# Nanobody variants against an OmpR/PhoB-type domain

The target is an OmpR/PhoB-type domain-containing protein from Rhodanobacteraceae.

Target sequence: MPRSELDEHWFYQCDDIIVDPHAHRLERAGRDRPLEPKAYAVLLTLLEQAGDVVDKTTLLDTAWGHRHVTPGVLAHAISQLRQALGDSALHPRYIATVHTIGYRFIGKVHRRPRFAPAWLRAPGDALIRP

Starting nanobody, numbered sequentially along the chain: QVQLQESGGGLVQAGGSLRLSCTTSGFTDDSETDSWFRQAPGEEREFVGAIKAAFGLTDYADSVKGRFTISRDNAKNTFYLQMNSLKTEDTAVYYCAKKVPRKQGGVIKPKDYWGQGTQVTVSS

The predicted pose of the binder on its target:
Amino acid sequence: MPRSELDEHWFYQCDDIIVDPHAHRLERAGRDRPLEPKAYAVLLTLLEQAGDVVDKTTLLDTAWGHRHVTPGVLAHAISQLRQALGDSALHPRYIATVHTIGYRFIGKVHRRPRFAPAWLRAPGDALIRP
Amino acid sequence: QVQLQESGGGLVQAGGSLRLSCTTSGFTDDSETDSWFRQAPGEEREFVGAIKAAFGLTDYADSVKGRFTISRDNAKNTFYLQMNSLKTEDTAVYYCAKKVPRKQGGVIKPKDYWGQGTQVTVSS
């Protein structure tokens, strides 16, 4: 029953949070939560490495692609993510700060496959590409 | 035990096209970022473009946007740089690189791996 490597459609689920990498969408409690493209890229990197601390350089390289960005862009992206996830820096449920090092996604993440992608064939919903 | 090997460099006339290949071995993680850099004589190595394996996200330097394309063939452990509409300013040694997230001391940190470089010369 499981699709081979040719089935590239999947999503992340954590509590009532749904992240669809193919559609570049974040939902929480059944509602779309818009993110700037770079904040979305940070979220995907954290989910990909869920449970592990990801250092700031890895996050900056993955989302911005250049070594000459200021550190403030990452802090802004994390703040935006926390707001969209209903999270808190002081009492995190999803994104924990590891001071001087980086960030860690601490929610329990499941990677779920998709099969009949009919909703993917109607991409008229406005998605902002990175 | 990891290796990166560039190929496909050479001499090409302005306006022409060239495809570089980077054949890799010893990598097993699909979280890798595959990159191309270049260095002209007397200049710092500059970023050309990158593709993130897991999501196909690409990024390019402004100087090459619309002319260069990065792609991957995971079955061949190879990624490519397709260079179109070449200019004399594109003359450089081109390097492939992989940036791999690796867990060290409980932290995911970047580890960079570099090829040896291949010369691209664009004549007018």

Structures and effects on binding are all computed with a model, not measured.

## CDR3 and the flanking loops

The first variant carries V107Y, and its predicted binding is weaker than that of the starting design. V107, in the binder's CDR3, rests against target loop residues V53 and D55 and strand residue I101. The model cannot place the tyrosine variant with confidence, so it is only an inference that the ring is too bulky here. The starting design remains the incumbent, the best design so far and the base for the next edit.

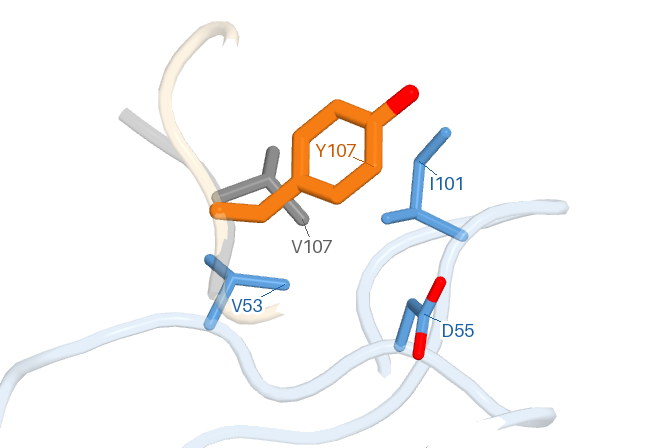
V107Y is shown with the old side chain in gray, the new one in orange, and target residues V53, D55 and I101 in blue. Here and below, any dashes link polar atoms that lie close in one sampled model; some don't hold up in repeat predictions, and the text doesn't count them.

S31R, in CDR1, ranks about the same as the incumbent and is not kept. The serine hydrogen-bonds to target E48 and Q49. An arginine could in principle pair with the glutamate, but the variant's pose is uncertain and gives no evidence of such a pair.

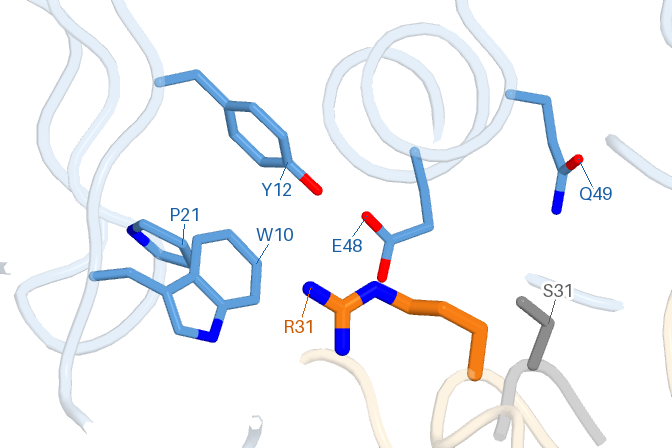
S31R is shown with target W10, Y12, P21, E48 and Q49.

I108E is computed to be unfavorable. Binder I108 lies against target Q49, D52, V53 and V54, while its backbone hydrogen-bonds to the backbones of V53 and D55. No reliable pose emerges with glutamate. A likely cost is that a nonpolar side chain gives way to a negative charge near the target's aspartates.

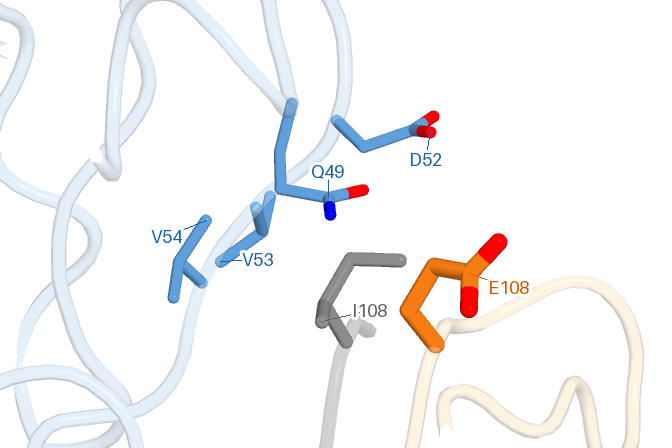
I108E is laid onto the earlier design's pose, beside target Q49, D52, V53 and V54.

L57I, in CDR2, is predicted to be harmless but no help, so the incumbent stands. The leucine only grazes target H24, and the isoleucine only grazes target A41 and L44. With neither isomer making much contact, moving the side chain's branch point probably has little to change.

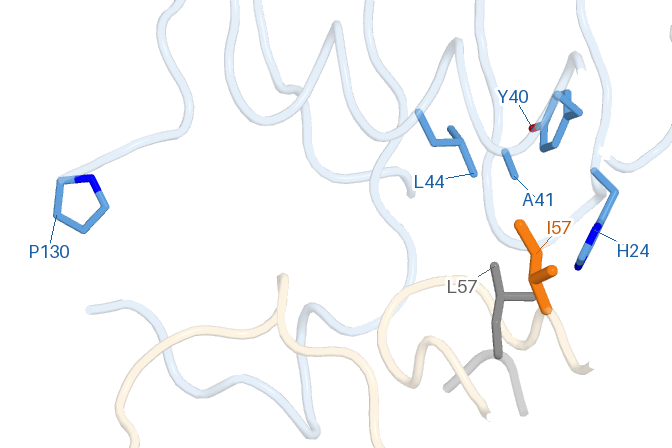
L57I appears with target H24, Y40, A41, L44 and P130.

With V107G, the nanobody is less likely to bind, by the model. Glycine removes the side chain that meets target V53, D55 and I101, and the resulting pose is uncertain. Since both tyrosine and glycine do worse than valine, the site seems to need a side chain of moderate size. Glycine may also loosen the loop.

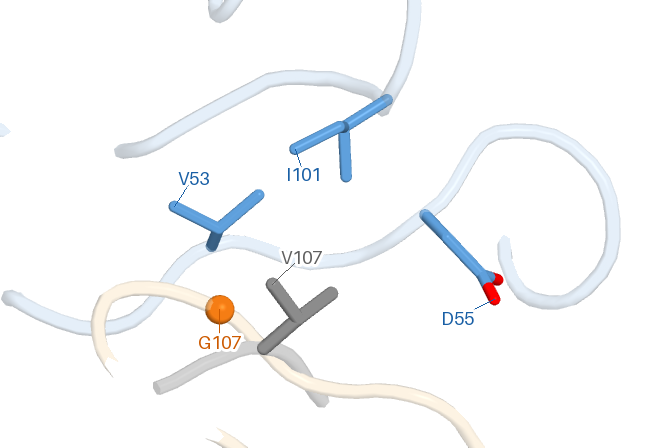
V107G is shown against target V53, D55 and I101.

P101E ranks worse than the incumbent. This CDR3 proline only brushes target Q49, and the glutamate variant has no dependable pose, so the contacts do not explain the loss. Proline restricts the backbone and may help hold CDR3 in shape, a role that would need little direct contact.

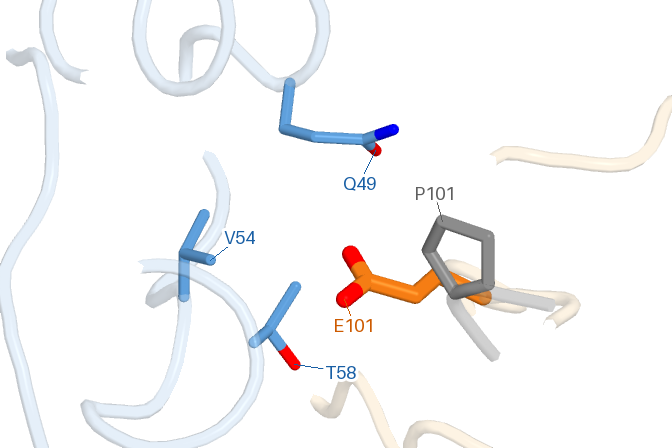
P101E is laid onto the earlier design's pose, near target Q49, V54 and T58.

G106R is predicted to be harmful, and the starting design is still the incumbent. Binder G106 makes only glancing contact with target V53, and the model does not settle on a placement for the arginine variant. The loop may lack room for a long side chain, or it may need backbone angles that glycine adopts most easily.

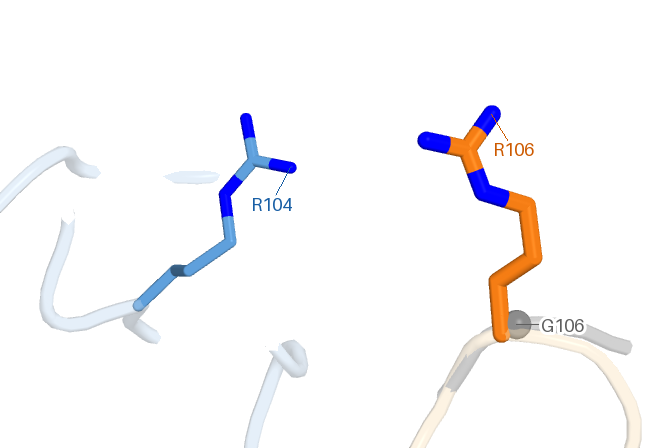
G106R is shown with target R104.

## CDR2, CDR1 and the target's helical surface

A54V strengthens predicted binding, and this variant becomes the incumbent. The CDR2 alanine scarcely reaches target E48, whereas the valine packs against the target's helical residues A41 and L44. The pose also shifts: binder F55 leaves target L44 for H24 and P37, and binder D30 comes near the like-charged target D7. Covering a nonpolar patch with a larger nonpolar side chain is a plausible source of the gain, though the rearrangement may contribute.

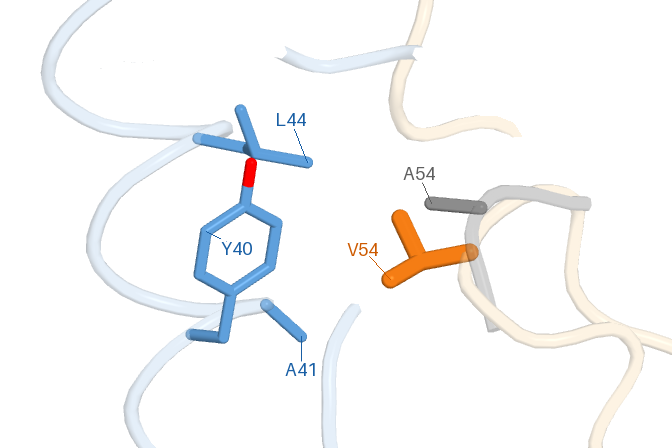
A54V is shown with the old binder laid onto the new pose, beside target Y40, A41 and L44.

L57D is computed to be favorable and is carried forward. Leucine and aspartate both make only marginal contact with target K38. Elsewhere, binder V54 loses its contact with target L44, and binder K52 approaches the like-charged K38, so the contacts alone do not account for the improvement. Charges attract over a distance, however, and an acid near K38 could help where the earlier isoleucine makes no difference.

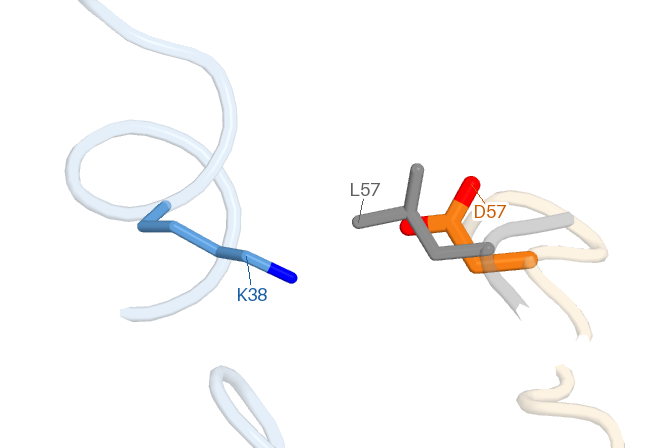
L57D is shown next to target K38.

S31V+F55L ranks better, and both edits enter the incumbent. Binder V31 gives up the serine's side-chain hydrogen bond to target E48, keeps the backbone one, and nestles against target L44, T45 and T62. At binder position 55, the phenylalanine's contacts with target H24, Y40 and A41 give way to a leucine contact with P37. Binder V54 also gains a backbone hydrogen bond to target H24, while binder K99 loses its salt bridge to target D61. The new packing at position 31 is an appealing explanation, but this variant cannot separate the two edits.

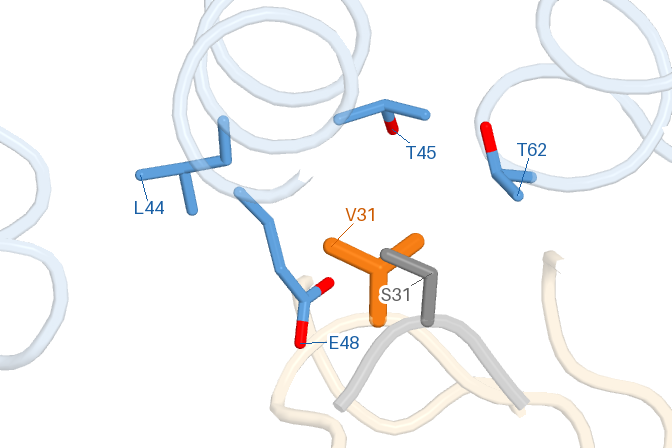
S31V is shown among target L44, T45, E48 and T62.

## CDR3 and the far end of CDR2

V107K makes predicted binding far weaker. The incumbent's valine still sits against target V53, D55 and I101, while the lysine variant cannot be placed reliably. A positive charge might look like a good partner for D55, but the rest of the site is nonpolar. Together with tyrosine and glycine, lysine suggests that a compact hydrophobic fit is what counts here.

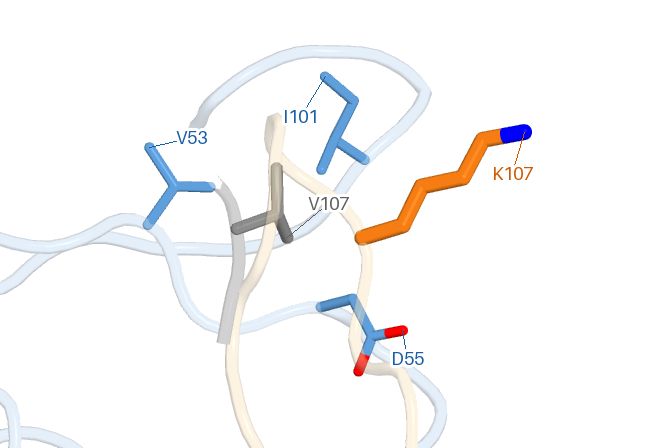
V107K is laid onto the earlier design's pose, with target V53, D55 and I101.

P101N ranks far worse. In the incumbent, the proline now packs against target T58, which the asparagine hardly reaches. The pose shifts, bringing a hydrogen bond from binder K52 to the backbone of target T62, a contact between binder L55 and target P21, and the return of the salt bridge from binder K99 to target D61. Binder D29 and D30 no longer sit close to the like-charged target E48, but D30 also loses its backbone hydrogen bond there. The apparent gains do not seem to repay the loss of proline's packing or rigidity.

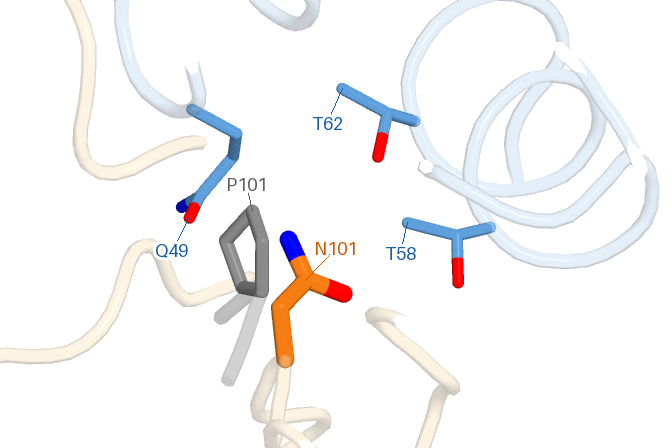
P101N is shown with target Q49, T58 and T62.

D59Q leaves predicted binding about the same, so the aspartate stays. Binder D59 lies against target R67 and forms a salt bridge with it. Glutamine instead hydrogen-bonds to the backbone of target W64 and H66 and touches G65, while binder K52 gains contact with W64. One set of polar interactions appears to substitute for the other.

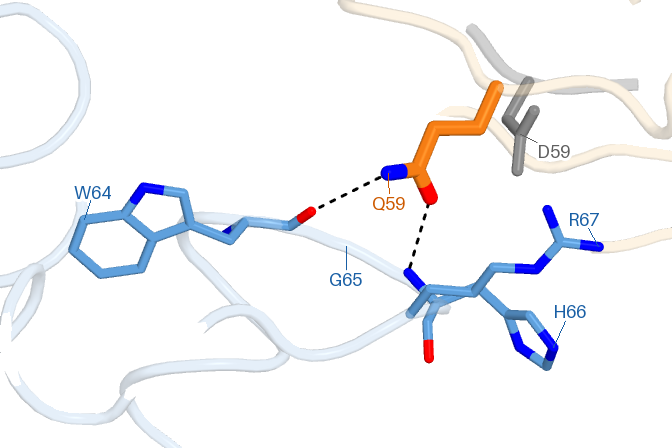
D59Q appears beside target W64, G65, H66 and R67.

## Target E48 and the surrounding surface

D29S is predicted to be helpful and joins the incumbent. The CDR1 aspartate holds a negative charge close to target E48, whereas serine hydrogen-bonds to that same glutamate. The likely benefit is twofold: a repulsion disappears, and a small neutral donor gives the target's carboxylate a partner.

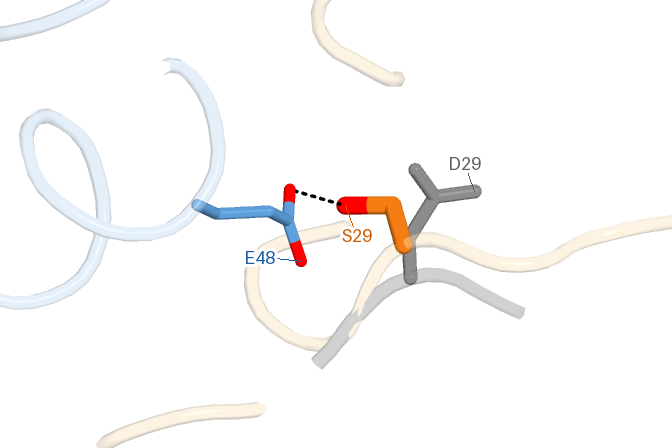
D29S is shown next to target E48.

K99N is computed to be strongly unfavorable. Although binder K99 has no salt bridge in the incumbent, it still packs against target D61, and the shorter asparagine makes only faint contact. Binder K109 also loses its contact with target D55, and a new hydrogen bond from binder D30 to target Y12 does not compensate. Lysine's reach, its positive charge near an acidic residue, or both probably matter.

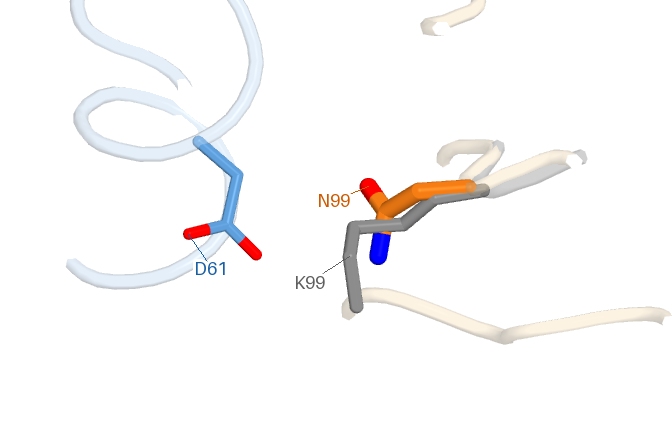
K99N is shown with target D61.

L55F, which restores the starting residue, is predicted to be neutral, and leucine is retained. The leucine touches target P37, while phenylalanine spreads across target H24, P37 and Y40 without improving the ranking. This suggests that S31V supplies most of the benefit of S31V+F55L, although the comparison is made with D29S also present.

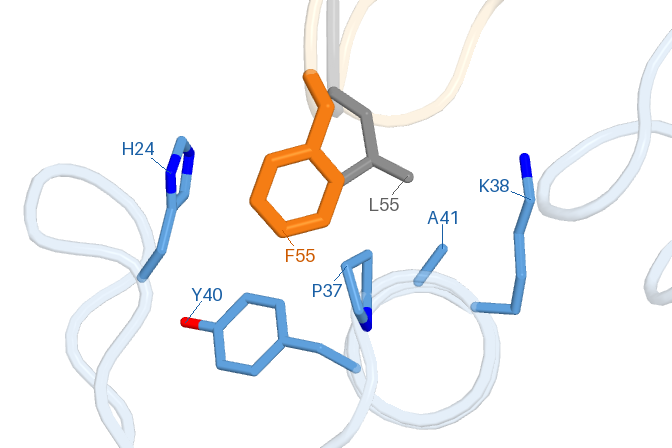
L55F is shown among target H24, P37, K38, Y40 and A41.

With D30I, the nanobody is more likely to bind, by the model, and the edit is kept. Both residues make a backbone hydrogen bond to target E48, but the aspartate also puts a like charge beside it. Isoleucine removes that charge and packs against target W10 and P21. Relief of repulsion and new hydrophobic contact probably both help, and a backbone bond can survive the exchange because it does not use the side chain.

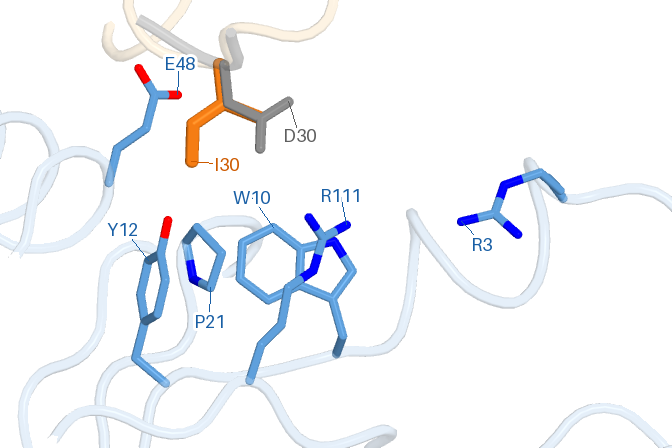
D30I appears with target R3, W10, Y12, P21, E48 and R111.

P101A is predicted to be very harmful and is set aside. The incumbent's proline rests against target Q49 and T58, both of which alanine merely skims, and binder D59 loses its packing against target R67. Acidic, polar and small nonpolar replacements all rank below proline. That pattern points to the ring itself, as a packing surface, a backbone restraint or both.

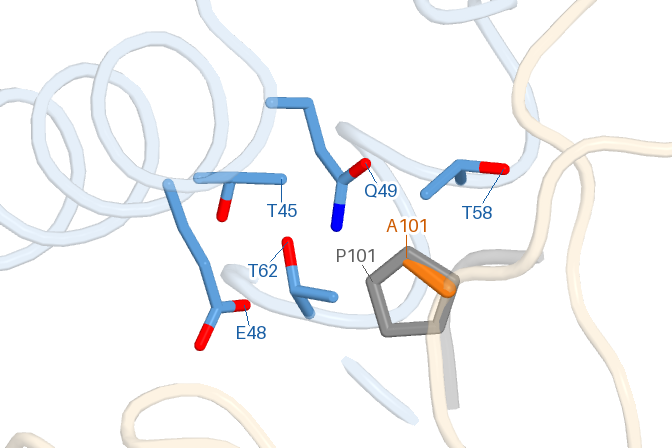
P101A is shown with target T45, E48, Q49, T58 and T62.

## The whole interface

The best design of the series is the starting nanobody with D29S+D30I+S31V+A54V+F55L+L57D. It ranks far better than the start, and its interface is predicted with confidence.

Final sequence: QVQLQESGGGLVQAGGSLRLSCTTSGFTSIVETDSWFRQAPGEEREFVGAIKAVLGDTDYADSVKGRFTISRDNAKNTFYLQMNSLKTEDTAVYYCAKKVPRKQGGVIKPKDYWGQGTQVTVSS

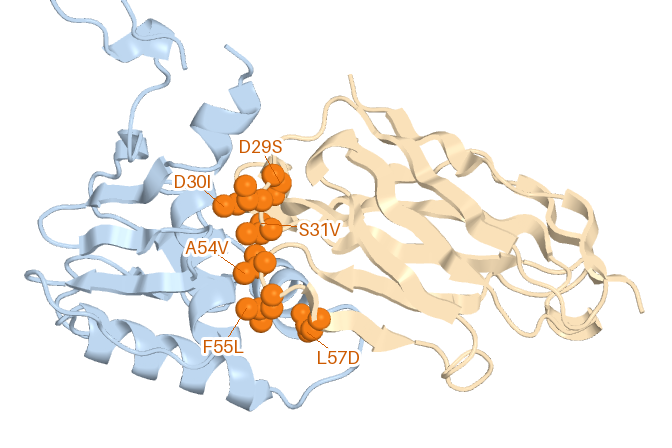
The final complex is shown with the target in pale blue, the binder in pale orange, and the side chains that differ from the start as orange spheres.

In CDR3, the predictions favor the starting residue at every position tested. Binder V107 and I108 supply branched hydrophobic side chains along the target loop from D52 to D55, and I108 pairs with that loop backbone to backbone. Proline is preferred at binder position 101, glycine at 106, and lysine at 99, facing target D61. The modelled interface also includes a salt bridge from binder K103 to target D52, with binder K109 against target D55, P110 against target T57 and T58, and framework F47 against target H66. No variant tests how much these contribute.

In CDR1, the predictions favor neutral residues around target E48: a small hydrogen-bond donor at binder position 29 and branched nonpolar side chains at 30 and, probably, 31. Binder I30 covers target W10 and P21, while V31 covers target L44, T45 and T62.

In CDR2, they favor valine at binder position 54, against target Y40, A41 and L44, and an acid at 57, which forms a salt bridge with target K38 in the final model. There is more freedom at binder position 55, where leucine and phenylalanine rank alike, and at 59, where aspartate and glutamine do.

By these predictions, a binder should avoid acidic side chains beside target E48, a negative charge at binder position 108, and a bulky, charged or absent side chain at 107. Replacing binder K99, P101 or G106 also looks risky, even where the modelled contact is modest.